The surface this binder covers on a MaoC family dehydratase from Glycocaulis is made of a few strands and the loops around them, including a leucine-bearing stretch near the N-terminus and a loop where a tryptophan sits between two prolines.

The target's sequence: MTQHPRLSLGLEPGSVMGVSDWTTLTQEDFNIFGKVTRDEDPMHTDPDWCAAHGPFPTTISFGFFTLSLLTGFSHQASPWPEGAYAINYGFDRIRFLAPVPVNSRVRGRFVFLGAEPREDGSFLTRTEVTVEIEGVEKPALVAEWLGLVFPPEAQRRLDTR

The starting design, a 93-residue minibinder: GERFRLSPEQRAKFRKAAEEALARARRPAQKRYLESLLEWLDAGGEIDEDLLTEEDRRMLETALEYVEDEDGQPEALFILQVALLRAMGRRRR

Predicted starting complex, target first:
Amino acid sequence: MTQHPRLSLGLEPGSVMGVSDWTTLTQEDFNIFGKVTRDEDPMHTDPDWCAAHGPFPTTISFGFFTLSLLTGFSHQASPWPEGAYAINYGFDRIRFLAPVPVNSRVRGRFVFLGAEPREDGSFLTRTEVTVEIEGVEKPALVAEWLGLVFPPEAQRRLDTR
Amino acid sequence: GERFRLSPEQRAKFRKAAEEALARARRPAQKRYLESLLEWLDAGGEIDEDLLTEEDRRMLETALEYVEDEDGQPEALFILQVALLRAMGRRRR
């Protein structure tokens, strides 16, 4: 029992701001990403090599491919109202913690850490992101992600001239 | 001590804005936040002043000013959302 009434929005420190849907990571995804990034390392792109020689029995995701999924995850997990938008502003830290085998399902879990107002009316936000692997306790990665979030701008504010 | 509290008139304006935003919300996180905000407004729209910084108070004052104008209601709601998330996200001592 608390000694004082407190604001409760269901958003306690460290509580989940949003969780994305599961996404399956496929061999085709790895092959495309490898070509685009010019990093066709057989650990990510060659299942036969992995089975015969690799440190893992299957191909595994690139750390950067798994990280790149944060953008799609955030569209599913964002609490910001329609018309608001965010620009990717960077990270304070990123840690790759567990390998993600091909055909694993992953999702993003987002925890609000803070926001700082800017003079232009936008906010510099900090979000803790955990990429979870279905059925695995250890996450694929954790990061502190920075966004520059702009409020909704009503079209009615445009000059009508 | 003290508590920051929205007036009944202010709560009604933010409630209207939140209901309109909820009707248009497409993502579960948007809906969850807006439903929680509506519950907070129905409970009196109060927050312990110990959770608010000077900047949070200025943000709340700006939101109160903007909510008076229908064109300003989306920005007012956004600013209120950020102020409340900042207050709730702040680590306790």

Every structure here is predicted, and every binding outcome is computed from those models rather than measured. Each candidate makes substitutions in the running best, initially the starting design.

The first candidate combines Q30S in the binder's helix 2 with L85I and M88F in helix 4. Gln30 touches the target's Pro79, Trp80 and Glu82, Leu85 its Leu11, Trp80 and Phe112, and Met88 its Leu7 and Leu11. In this variant, the binder's predicted hold is weaker. Ser30 gives up the target's Pro79 and Glu82, Ile85 its Trp80, and Phe88 its Leu11. Thinner packing may be responsible, though no single substitution can be blamed.

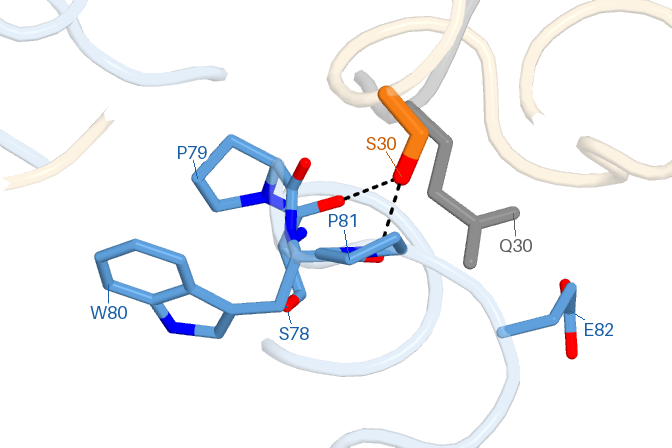
Q30S beside target residues Ser78 to Glu82, with the old side chain gray, the new one orange and the target's residues blue. Dashes in these pictures mark polar contacts in a single prediction; the text follows the consensus of the predictions, so the two can differ.

Next come E55R, F78S and R92M. Glu55 in helix 3 meets target Pro117, Phe78 in helix 4 nestles among target residues including Trp80, Phe123 and Val149, and Arg92 has no steady partner. This form is predicted to grip far less tightly. The model cannot place it reliably, but losing Phe78's large nonpolar side chain is a plausible cause.

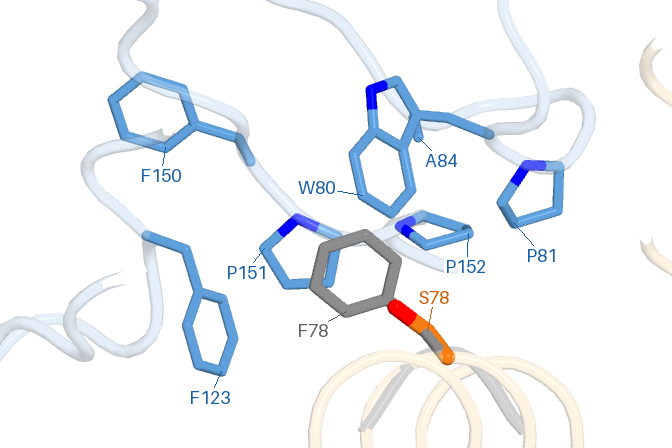
F78S laid onto the earlier design's pose, near target Trp80, Phe123 and Pro151.

Q30Y and R86N replace the glutamine beside the target's Trp80 loop and an arginine that rests on target Ala115 and hydrogen-bonds to its backbone. The computed outcome is a more stable complex, and this becomes the running best. Tyr30 lies against target Pro79, Trp80 and Pro81, while Asn86 keeps the backbone bond. Aromatic rings pack well against prolines, which may explain the gain, although the two substitutions are not separated.

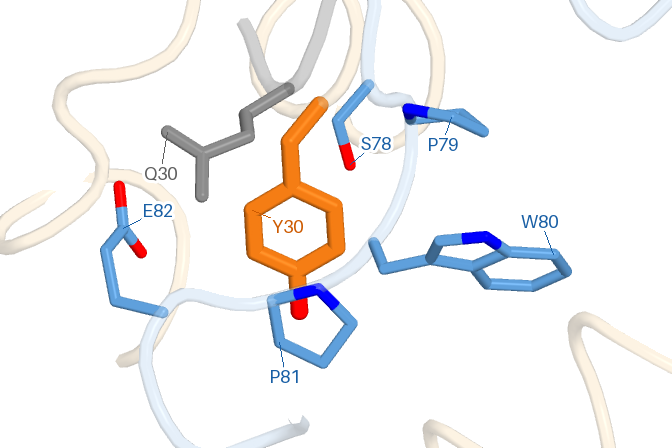
Q30Y with target Pro79, Trp80 and Pro81.

Y33F removes the hydroxyl from a helix 2 tyrosine that leans on target Leu9. The binder's modelled hold is essentially unchanged, and Tyr33 stays. Phe33 only grazes that leucine, suggesting that neither the hydroxyl nor close packing here contributes much.

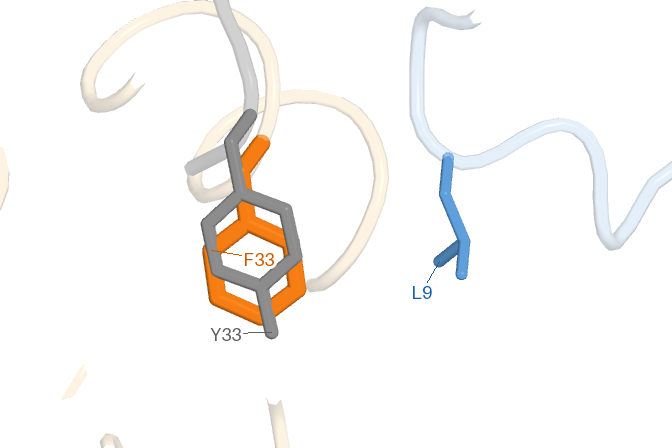
Y33F next to target Leu9.

L84F enlarges a helix 4 leucine that touches target Leu7 and Leu9. The L84F form is expected to grip less tightly. Phe84 keeps only the Leu9 contact, so the rigid ring probably fits this spot less well than a branched chain.

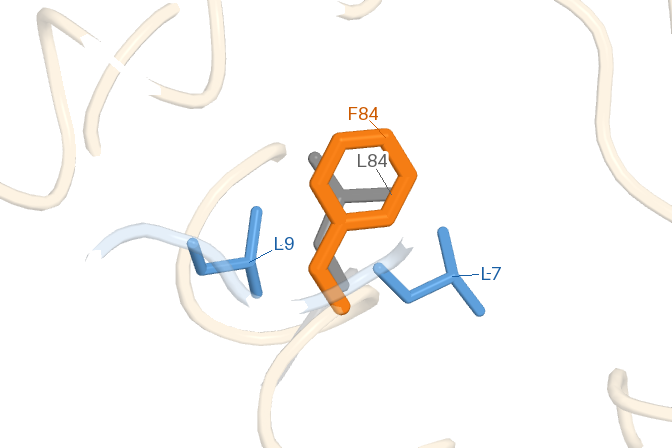
L84F with target Leu7 and Leu9.

Y30E and F78L exchange the tyrosine along target Pro79 to Pro81 and the phenylalanine in the patch around target Phe123. The predicted outcome is a greatly destabilized complex. Glu30 bonds to the backbone of target Glu82 but loses its Pro79 and Trp80, while Leu78 keeps most of its predecessor's partners. The glutamate looks the likelier culprit, since it trades a broad ring for a negative charge near an acidic residue.

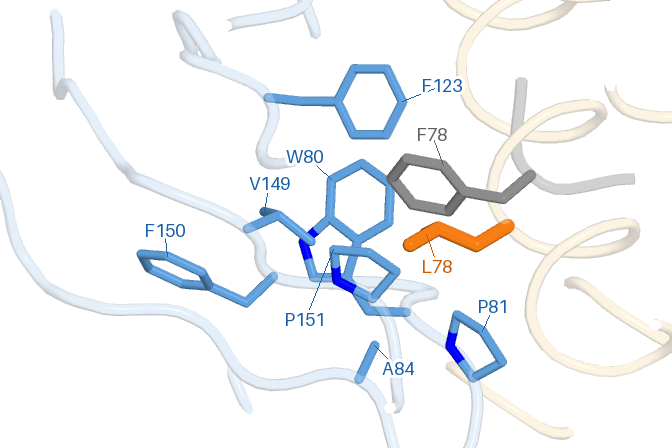
F78L among target Trp80, Phe123 and Val149.

L85W puts tryptophan where the binder's leucine touches target Trp80 and Phe112. In this variant, the predicted hold is far stronger, making it the running best. Trp85 keeps those partners, adds target Leu11, Met17 and Pro79, and hydrogen-bonds to the backbone of target Leu9. The indole apparently fills a hydrophobic hollow that leucine leaves partly empty, with its NH available as a polar anchor.

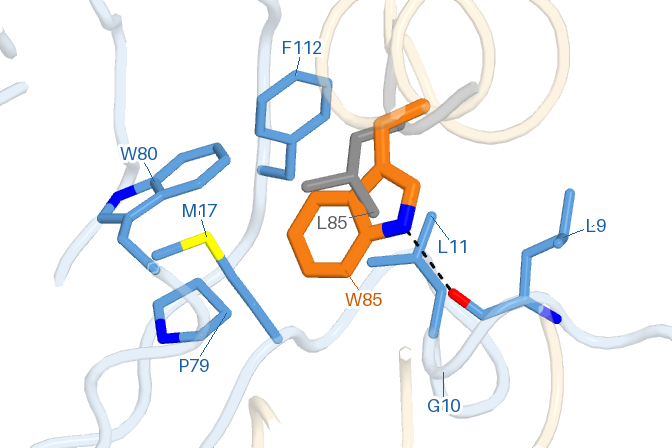
L85W with target Leu9, Leu11, Met17, Pro79, Trp80 and Phe112.

S36A and Q81S alter a serine resting on target Leu9 and a glutamine that touches target Trp80 and bonds to the backbone of its Pro79. This form grips far less tightly in the model. Ala36 makes only glancing contact, Ser81 has no steady partner, and the binder shifts. Serine is probably too short to replace Gln81, though either substitution could contribute.

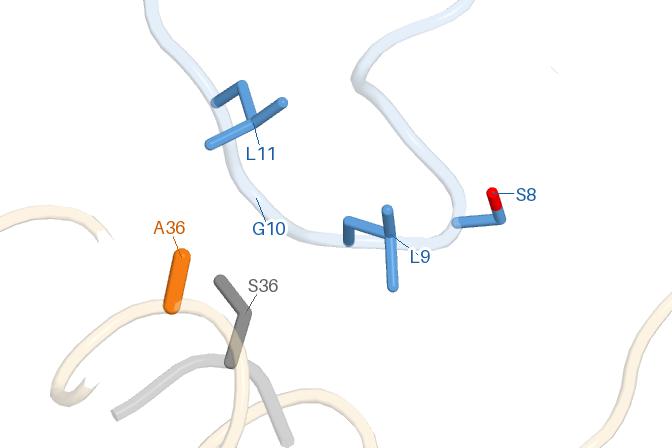
S36A beside target residues Ser8 to Leu11.

A25Y and R27N fall in the binder loop before helix 2. Ala25 skims target Glu82, while Arg27 touches target Ser78 and Glu82 and bonds to the backbone of its Trp80 and Pro81. The pair is predicted to destabilize the complex greatly. Tyr25 picks up the Trp80 bond, but Asn27 bonds only to Ser78's backbone, and the binder moves. Arginine's long reach may be what keeps this loop seated, or tyrosine's bulk may displace it.

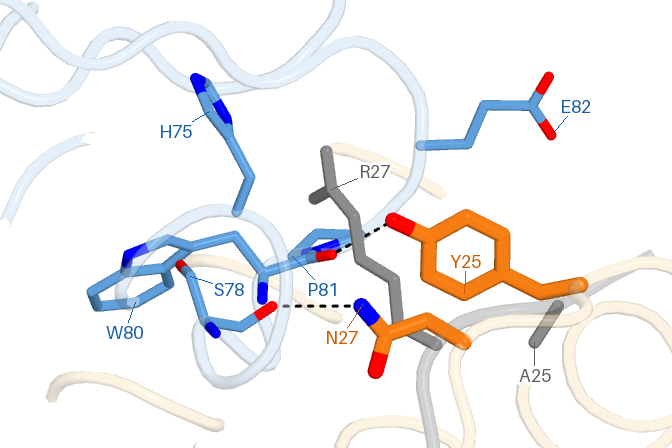
R27N and A25Y near target Ser78, Trp80, Pro81 and Glu82.

Another candidate carries A29S, I79Q and W85F. Ala29 sits on target Pro79, Ile79 on target Phe123, and Trp85 in its hollow. Here the computed hold is far weaker. Ser29 adds a bond to the backbone of target Ala77, but Gln79 scarcely reaches Phe123, and Phe85 loses the target's Leu11, Met17 and Leu9 backbone bond. Reduced hydrophobic burial at either helix 4 position could explain it.

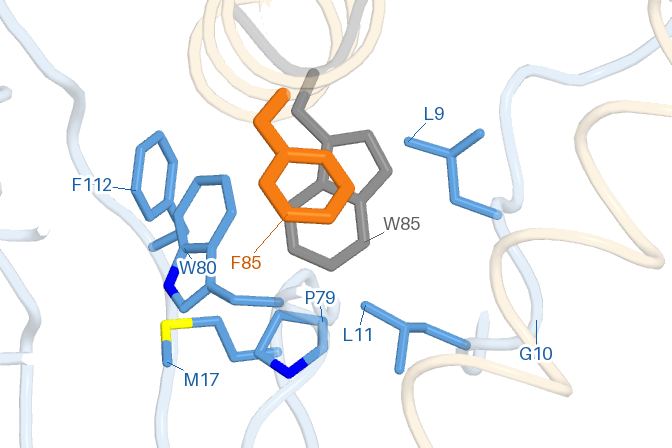
W85F with target Leu9, Leu11, Met17 and Trp80.

P74D, G89A and R92A all lie in helix 4. Pro74 touches target Pro152, Gly89's backbone bonds to target Ser15, and Arg92 has no lasting contact. This form is predicted to grip more tightly and becomes the running best. Asp74 still meets Pro152, the alanines merely brush the target, and binder Met88 gains target Ser8 and Leu11. The substituted residues' contacts explain little; perhaps replacing glycine with alanine steadies the helix.

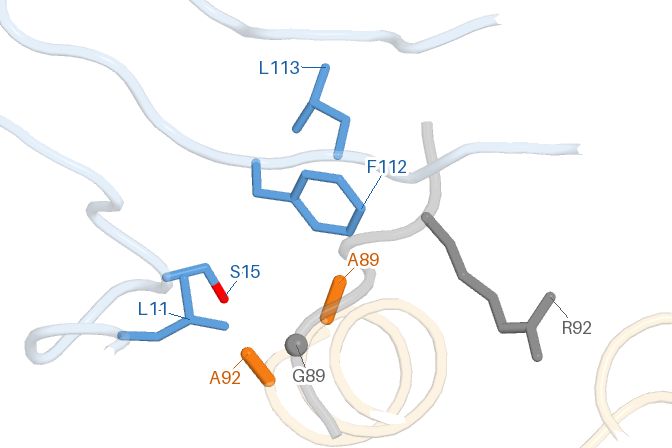
G89A and R92A near target Ser15, Phe112 and Leu113.

A92S adds a hydroxyl to the alanine that brushes target Ser15. The modelled complex is about as stable as before, so Ala92 stays. Ser92 does hydrogen-bond to that serine, but such a bond may do little more than replace one with water.

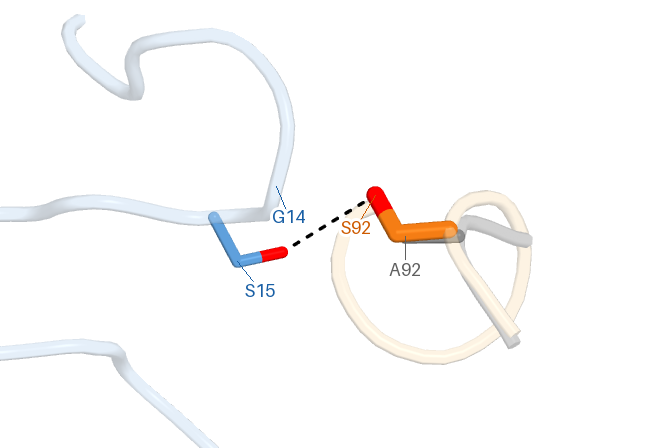
A92S beside target Gly14 and Ser15.

R3Q changes a strand residue with no steady target contact, while F78L shortens the side chain lying between target Trp80, Phe123 and Pro152. The binder's predicted hold is about the same, and neither is kept. Leu78 loses Pro152 but retains the other partners, so leucine seems sufficient here. That points toward Y30E in the earlier pairing, although the surrounding design has since changed.

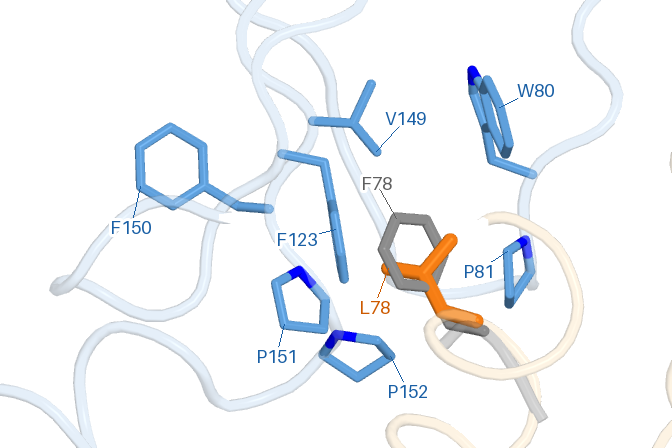
F78L with target Trp80, Phe123, Pro151 and Pro152.

Y30E now comes with R91Q. Tyr30 covers target Pro79 to Pro81, and Arg91 has no regular partner. This form is expected to grip less tightly. Glu30 loses target Pro79, binder Arg27 loosens on the same loop, and Gln91 only skims the target's N-terminal stretch. Both Y30E candidates thus suggest that this loop prefers a ring to a carboxylate.

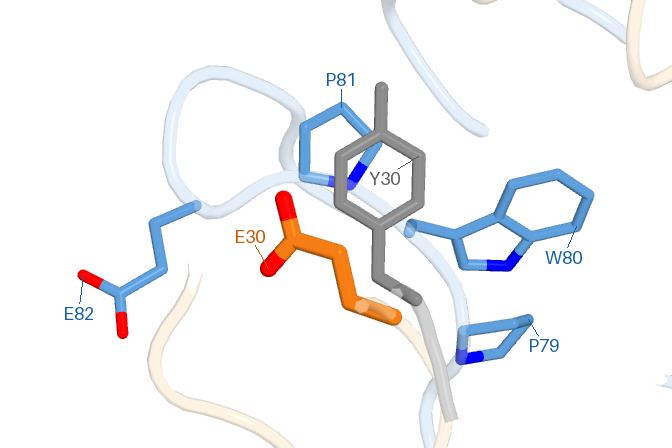
Y30E beside target residues Pro79 to Glu82.

F78M, on its own, replaces the ring between target Trp80, Phe123 and Pro152 with a flexible chain. It leaves the complex's predicted stability about unchanged, and Phe78 stays. Met78 reaches the same partners as leucine does, implying that nonpolar bulk matters more here than aromaticity.

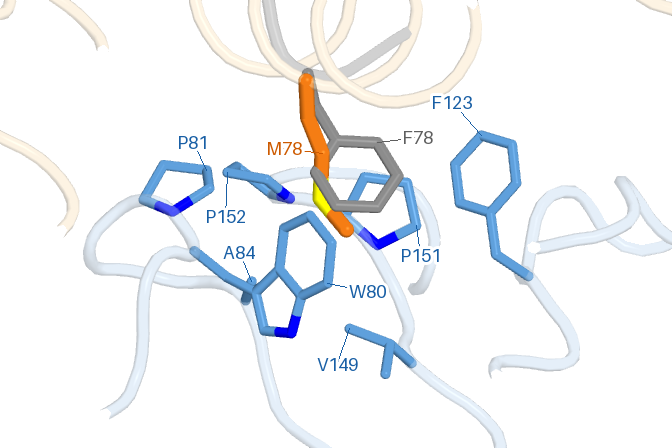
F78M among target Trp80, Pro81, Phe123 and Val149.

T62E and D71E change a helix 3 threonine with no steady contact and a helix 4 aspartate that just reaches target Glu153. The computed hold is much the same, and the running best stands. Glu62 finds no partner and Glu71 remains marginal, probably because both lie outside the main interface.

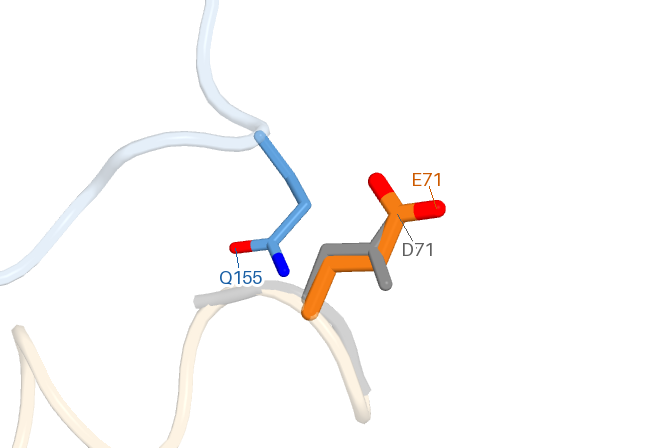
D71E near target Gln155.

The best design overall carries Q30Y, P74D, L85W, R86N, G89A and R92A. It is predicted to bind far better than the start, with a confidently modelled interface.

Its sequence: GERFRLSPEQRAKFRKAAEEALARARRPAYKRYLESLLEWLDAGGEIDEDLLTEEDRRMLETALEYVEDEDGQDEALFILQVALWNAMARRAR

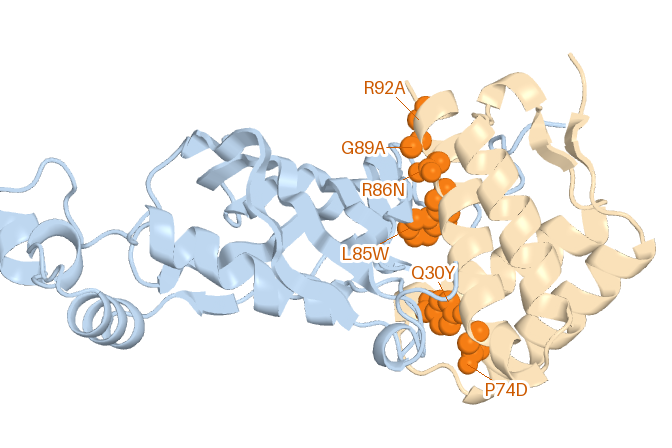
The whole final complex, with the target pale blue, the binder pale orange and side chains that differ from the start as orange spheres.

The predictions favor a binder that surrounds the target's Trp80 loop with well-fitted nonpolar side chains. The clearest preference is tryptophan at binder position 85. Position 78 needs hydrophobic bulk, whether phenylalanine, methionine or, in the later design, leucine, and position 84 prefers leucine to phenylalanine. Combined substitutions also support tyrosine at 30, isoleucine at 79, and the long polar side chains of Arg27 and Gln81, which reach the target's backbone.

The models argue against shortening those polar anchors, putting glutamate at 30, or placing a small polar residue at 78. Polar changes at the margins, even one that adds a hydrogen bond, can leave predicted binding where it was.